Student: The target is a HicB-like antitoxin domain-containing protein from Candidatus Curtissbacteria: MLPKISLKDKYKLPDKLKVLIIKSKSGGLTAKLVDYPGCITHAQSMGELIENLNDAVLTYFEVPRNEAVMADFVYAPTQPTLRLKIKPKEKPNIFVPVFPTYSHA

The starting nanobody, numbered sequentially along its chain, is: QVQLQESGGGLVQAGGSLRLSCAASGNSSSIDSMGWYRQAPGKEREFVAAIFGDDFTHYADSVKGRFTISRDNAKNTVYLQMNSLKPEDTAVYYCASLGRGYWGQGTQVTVSS

The predicted pose of the binder on its target:
Amino acid sequence: MLPKISLKDKYKLPDKLKVLIIKSKSGGLTAKLVDYPGCITHAQSMGELIENLNDAVLTYFEVPRNEAVMADFVYAPTQPTLRLKIKPKEKPNIFVPVFPTYSHA
Amino acid sequence: QVQLQESGGGLVQAGGSLRLSCAASGNSSSIDSMGWYRQAPGKEREFVAAIFGDDFTHYADSVKGRFTISRDNAKNTVYLQMNSLKPEDTAVYYCASLGRGYWGQGTQVTVSS
């Protein structure tokens, strides 16, 4: 039985995201990927920012939404949302994929 | 489904200006989070500018001060005003719906010296 290719491997998605989170002049939050300039999003709350970041990643790497919605994983922070760093000069926050196990048949 | 239609590309002399348009249509067509990207022959696609729902904007360093992204919600259209164009700005320009994963077909901009 041949192993199935995960969504991550199919679209060559990164193993982790290095995410800079910056407070905007407007009062919202901006998230930028260190290694992928132009993978950027904005939101008024951290929860919304994390959702928007996942959408921005899918857009940047051209992942079809029907595959992503029915899919396999989201990028989630390695630490609780309340402890995510919001500073322009700090080390980036690390996000990693969370995979369902059903894709191994 | 969302359709993005770019227009406004063309041939212009160095130092000139162009305004690109990206009209969004279809079910649930939102322009709250939109970006412009470009790709020159033999190069990777690169980020140009983005605009978000609170009118926050972000620009690549290479275009800051020369390009302006804006939005007209009544026309469901995003614009890229390109001033002081240089030959290195020659590329196919794409708009994208950053929150919805849609890309336009692209419009060619050619800047002659």
């Amino acid at each position: 039985m041949l192993p199935k290719i995960s969504l991550k491997d199919k679209y060559k998605l990164p193993d982790k995201l290095k995410v800079l989170i910056i407070k905007s002049k407007s009062g919202g939050l901006t998230a930028k990927l260190v290694d992928y300039p132009g993978c950027i999003t904005h939101a008024q709350s951290m929860g919304e920012l994390i959702e928007n970041l996942n959408d921005a990643v899918l857009t940047y790497f051209e992942v079809p939404r029907n595959e992503a919605v029915m899919a396999d994983f989201v990028y989630a922070p390695t630490q609780p949302t309340l402890r995510l760093k919001i500073k322009p000069k700090e080390k980036p926050n690390i996000f990693v994929p969370v995979f369902p196990t059903y894709s191994h048949a | 489904q969302v359709q993005l239609q770019e227009s406004g590309g063309g041939l212009v002399q160095a130092g000139g200006s162009l305004r690109l348009s990206c009209a969004a249509s279809g079910n649930s067509s939102s322009i709250d989070s939109m970006g412009w990207y470009r790709q020159a022959p033999g190069k990777e696609r690169e980020f140009v500018a983005a605009i978000f729902g609170d009118d926050f904007t972000h620009y690549a360093d290479s275009v800051k001060g020369r390009f302006t992204i804006s939005r007209d919600n009544a026309k469901n259209t995003v614009y890229l005003q390109m001033n002081s164009l240089k030959p290195e700005d020659t590329a196919v320009y794409y708009c994208a719906s950053l929150g919805r994963g849609y890309w336009g077909q692209g419009t060619q901009v050619t800047v002659s010296s």

Where do they meet?

Tutor: All structures and binding effects here are computed predictions, not laboratory observations. The binder's CDR2 lies against target strand residues S24 and I40 to H42, while CDR3 meets the target's helical T59. In the framework, Y37 and F47 contact target G38, R45 pairs with target E62, and W103 hydrogen-bonds to target T59's backbone.

Student: What about F56Y in CDR2? F56 rests against target S24 and H42.

Tutor: It is superior by the score and becomes the current lead. Tyrosine keeps both contacts and adds target T30, while binder D54 gains a hydrogen bond to target H42. A ring with a hydroxyl probably suits this polar patch.

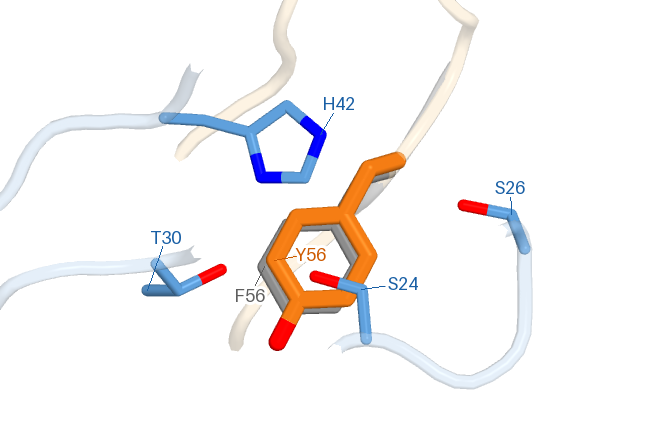
F56Y beside target S24, T30 and H42, with the old side chain gray, the new orange and the target blue. Only one of the repeated predictions is pictured each time, with dashes for its possible hydrogen bonds; a bond that most other predictions lack is treated as absent in the text.

Student: And G99D in CDR3, where glycine's backbone hydrogen-bonds to target R65?

Tutor: That candidate is far inferior by the score, with no reliable pose. Aspartate may sit poorly near the target's acidic D55, at least in this version of the loop.

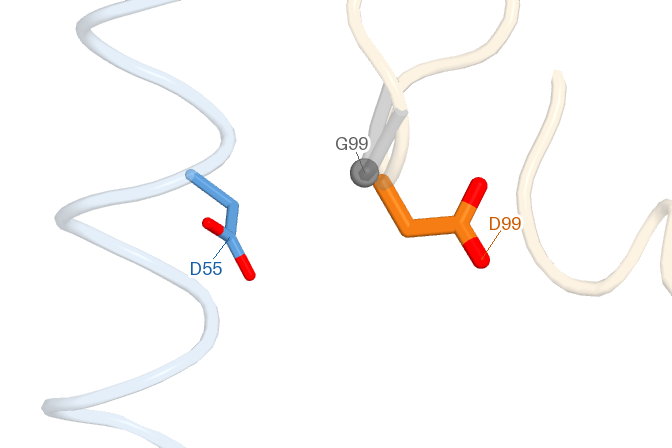
G99D near target D55, overlaid on the lead's pose.

Student: F52I + G101L? In CDR2, F52 lies against target I40, T41 and H42; in CDR3, G101's backbone bonds to target T59.

Tutor: By the score it is much inferior, and its placement is uncertain. Losing the flat ring or crowding the glycine's place could be responsible.

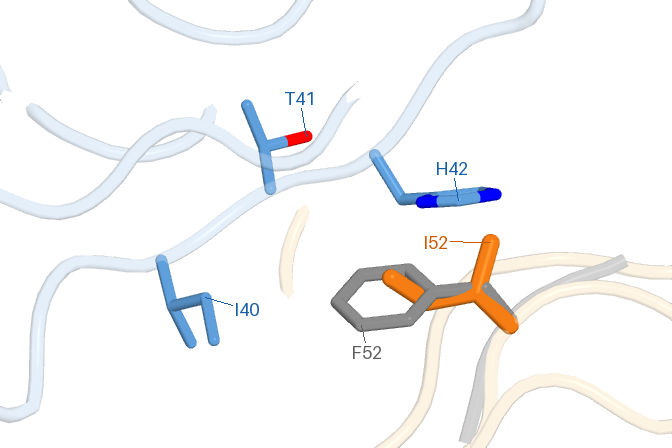
F52I near target I40, T41 and H42, overlaid on the lead's pose.

Student: S97K + G99D + R100S? In CDR3, S97 grazes target T59, G99 bonds to target R65, and R100 brushes both.

Tutor: This combination is superior by the score and takes the lead. The new residues touch only lightly, with D99 near target D55, T59 and R65, so contacts don't explain the gain. Since G99D alone fares badly, its effect evidently depends on its neighbors.

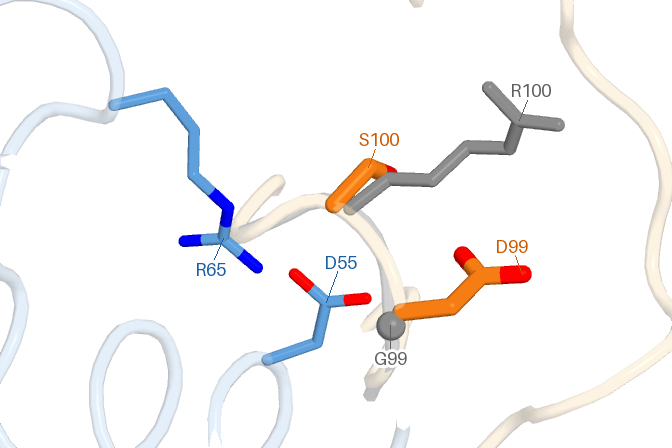
G99D + R100S near target D55 and R65.

Student: Y56R + K97I + L98G? Y56 covers target S24, T30 and H42, K97 skims target T59, and L98 in CDR3 bonds to T59 through its backbone.

Tutor: The result is far inferior by the score, without a dependable pose. Arginine may replace the ring poorly, or glycine may loosen CDR3.

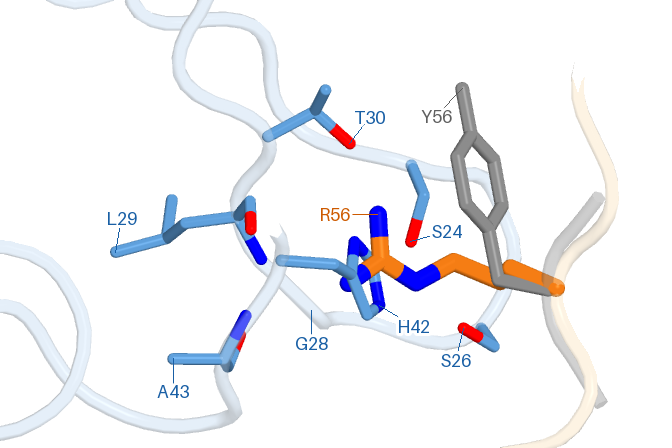
Y56R near target S24, T30 and H42, overlaid on the lead's pose.

Student: K97R + L98F + G101Y? All three old residues meet target T59, the latter two by backbone hydrogen bonds.

Tutor: It is heavily inferior by the score, and no convincing pose emerges. Two added rings might crowd the loop against the helix.

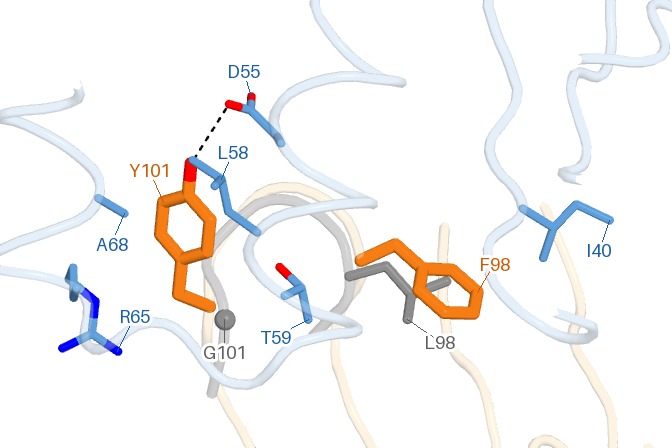
L98F + G101Y near target I40, D55, T59 and R65.

Student: D54N + G101N? D54 in CDR2 hydrogen-bonds to target H42 and Q44, and G101 to target T59.

Tutor: By the score, this pair is far inferior, with unresolved docking. Asparagine keeps aspartate's size but drops its charge, possibly weakening those bonds, though the glycine's loss could matter as much.

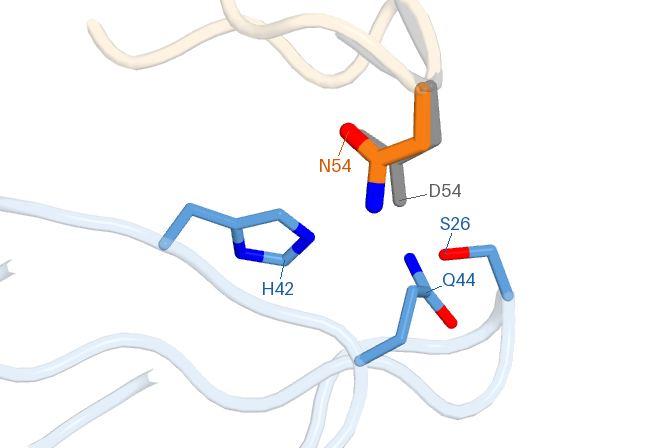
D54N near target S26, H42 and Q44, overlaid on the lead's pose.

Student: D32R + H58E? D32 in CDR1 has no consistent contact, and H58 in CDR2 leans on target I40.

Tutor: The pair is superior by the score and is now the current lead. E58 keeps the I40 contact and forms a salt bridge with target K32, while binder R32 still has no stable partner. The charge pairing is the likelier cause, but neither substitution is tested alone.

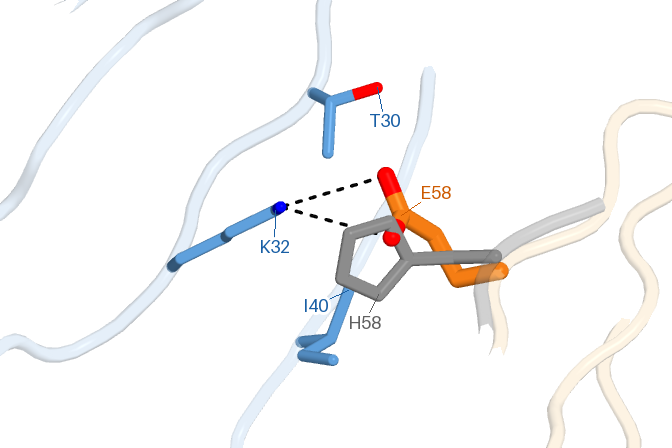
H58E beside target T30, K32 and I40.

Student: D54G + E58N + L98K? D54 bonds to target S26, H42 and Q44, E58 meets target K32 and I40, and L98 bonds to target T59.

Tutor: This one is greatly inferior by the score and has no trustworthy pose. Removing both carboxylates plausibly costs their polar contacts, although the lysine may contribute.

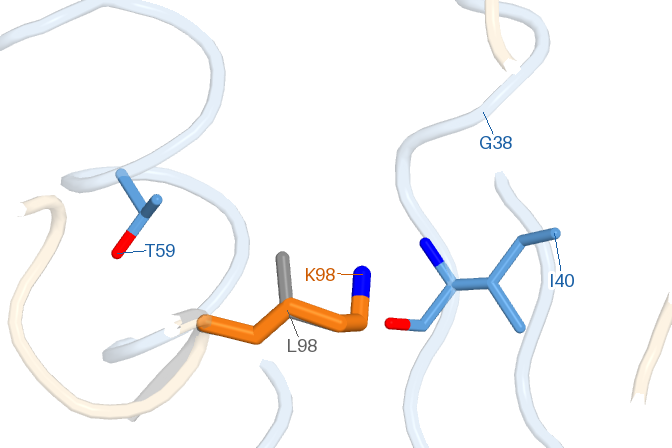
L98K near target G38, I40 and T59, overlaid on the lead's pose.

Student: F52S + G101A? F52 spans target I40 to H42, and G101 bonds to target T59.

Tutor: It is inferior by the score. The pose shifts: S52 bonds to target T30 and touches I40, while A101 merely grazes target T59 and R65. Binder D54 trades target Q44 for S24, and binder Y37 loses its bond to target G38. Serine may be too small to hold the original arrangement.

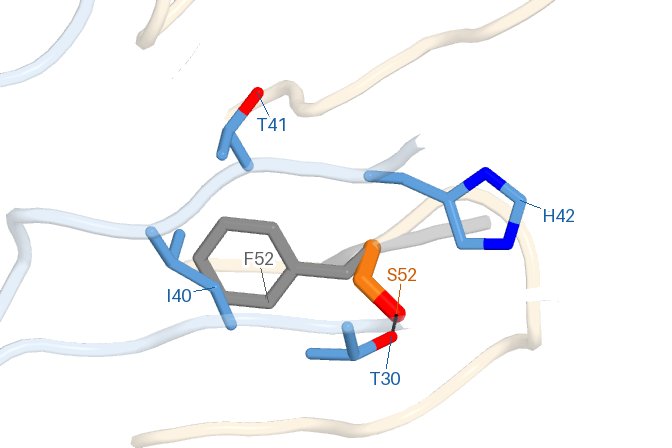
F52S near target T30, I40 and H42, with the old binder overlaid on the new pose.

Student: S100Y alone? S100 only brushes target T59 and R65.

Tutor: The candidate is far inferior by the score. Tyrosine brushes the same two residues, so the contacts leave the drop unexplained.

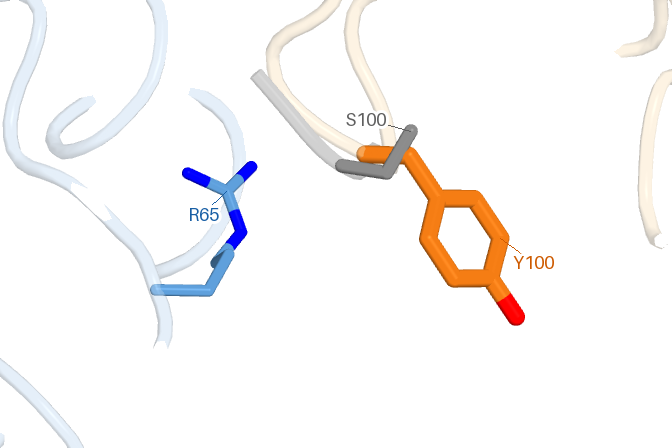
S100Y beside target R65.

Student: F52W + Y56E + S100R? F52 covers target I40 to H42, Y56 meets target S24, T30 and H42, bonding to T30, and S100 skims target T59 and R65.

Tutor: Far inferior by the score, it lacks a credible pose. One ring grows and another disappears, perhaps spoiling the fit on the strands; restoring R100 beside D99 could also hurt.

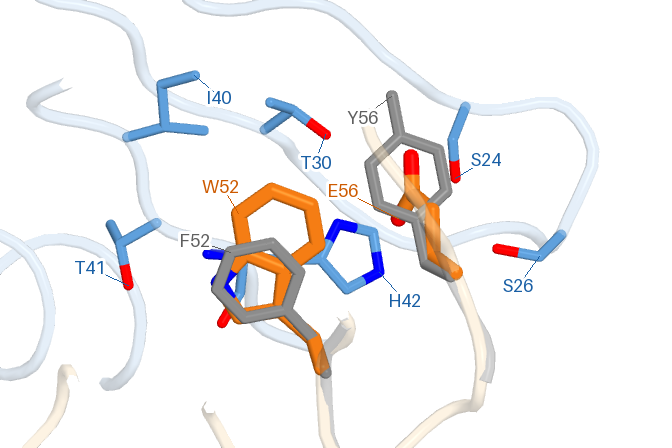
F52W + Y56E near target S24, T30, I40 and H42, overlaid on the lead's pose.

Student: F52T + D99H + G101T? F52 lies on target I40 to H42, D99 lightly touches target D55, T59 and R65, and G101 bonds to T59.

Tutor: By the score it is much inferior, and its position is unsettled. Branched threonine may mimic neither a broad ring nor a flexible glycine, but blame can't be divided.

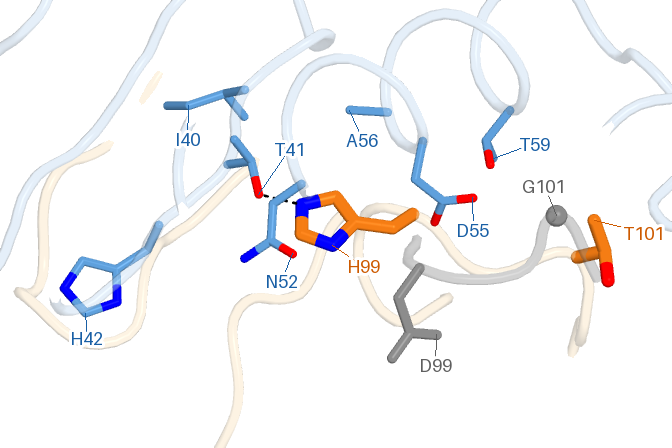
D99H + G101T near target D55, A56 and T59.

Student: F52L + S100F + G101S? F52 contacts target I40 to H42, S100 grazes target T59 and R65, and G101 bonds to T59.

Tutor: This trio is far inferior by the score. In a shifted pose, L52 keeps target I40 and H42 but loses T41, F100 skims target R65, and S101 bonds to target T59. Binder D54 loses its bonds to target H42 and Q44, which may outweigh the serine's contact.

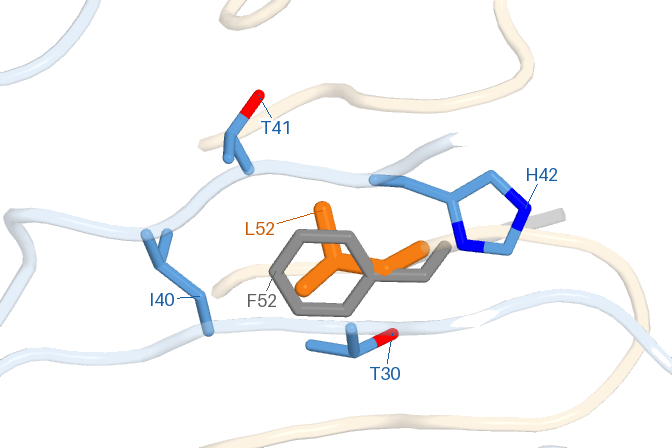
F52L near target I40, T41 and H42, with the old binder overlaid on the new pose.

Student: F52Y by itself, at that same contact with target I40, T41 and H42?

Tutor: It is far inferior by the score, with no reliable pose. Only a hydroxyl is added, suggesting that this spot, unlike binder position 56, lacks room or a partner for one.

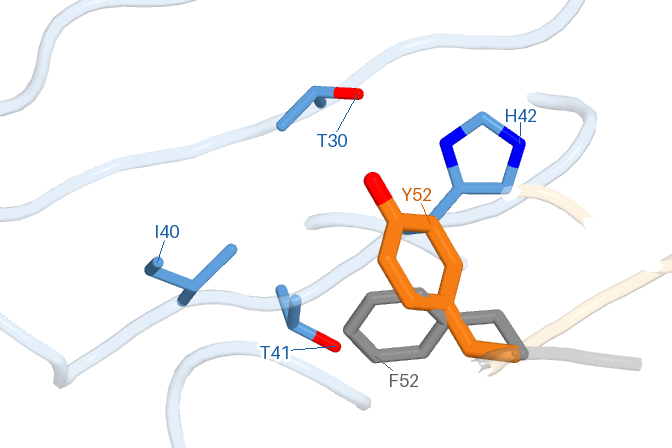
F52Y near target T30, I40 and H42, overlaid on the lead's pose.

Student: D54S + L98A + S100E? D54 bonds to target S26, H42 and Q44, L98 bonds to target T59, and S100 brushes target T59 and R65.

Tutor: By the score the set is greatly inferior, and its docking is uncertain. Serine probably cannot sustain aspartate's network, though either CDR3 substitution might also hurt.

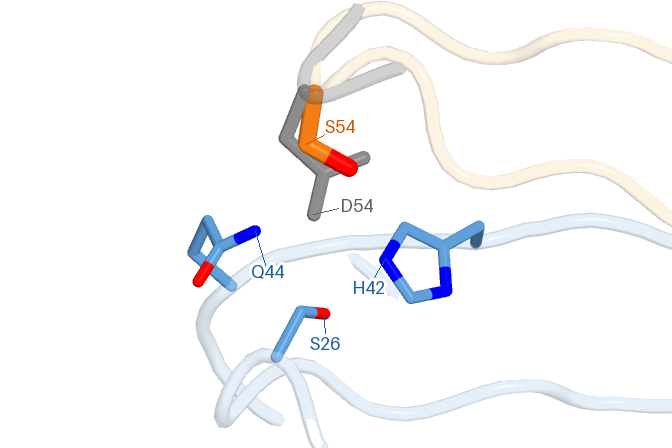
D54S near target S26, H42 and Q44, overlaid on the lead's pose.

Student: Which design is best overall?

Tutor: The one carrying D32R + F56Y + H58E + S97K + G99D + R100S. It is far superior to the start by the score, with moderate confidence in its predicted interface: QVQLQESGGGLVQAGGSLRLSCAASGNSSSIRSMGWYRQAPGKEREFVAAIFGDDYTEYADSVKGRFTISRDNAKNTVYLQMNSLKPEDTAVYYCAKLDSGYWGQGTQVTVSS

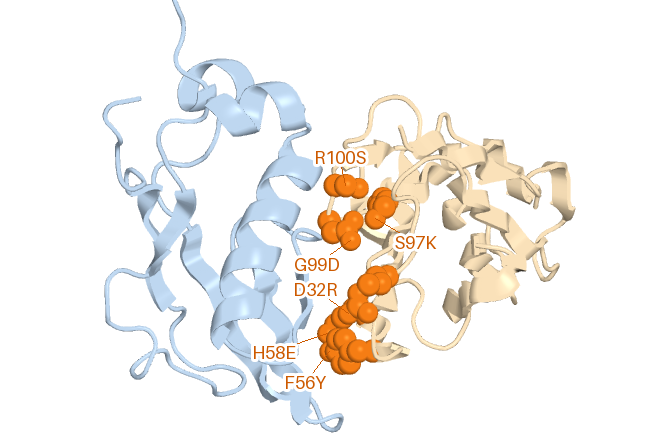
The final complex, target pale blue and binder pale orange, with changed side chains as orange spheres.

Student: So what does this target want from a binder?

Tutor: On the strands, the predictions favor phenylalanine at binder position 52 over target I40 to H42, and tyrosine at 56 against target S24, T30 and H42. They also favor acids: D54 for target S26, H42 and Q44, and E58 for target K32.

At the helix, they favor keeping L98 and G101, whose backbones bond to target T59, with K97, D99 and S100 taken together. Framework Y37, R45, F47 and W103 complete the modelled interface.

They argue against tyrosine at 52 or 100, and against G99D alone. Replacing D54, L98 or G101 also looks risky, though those positions only ever change alongside others.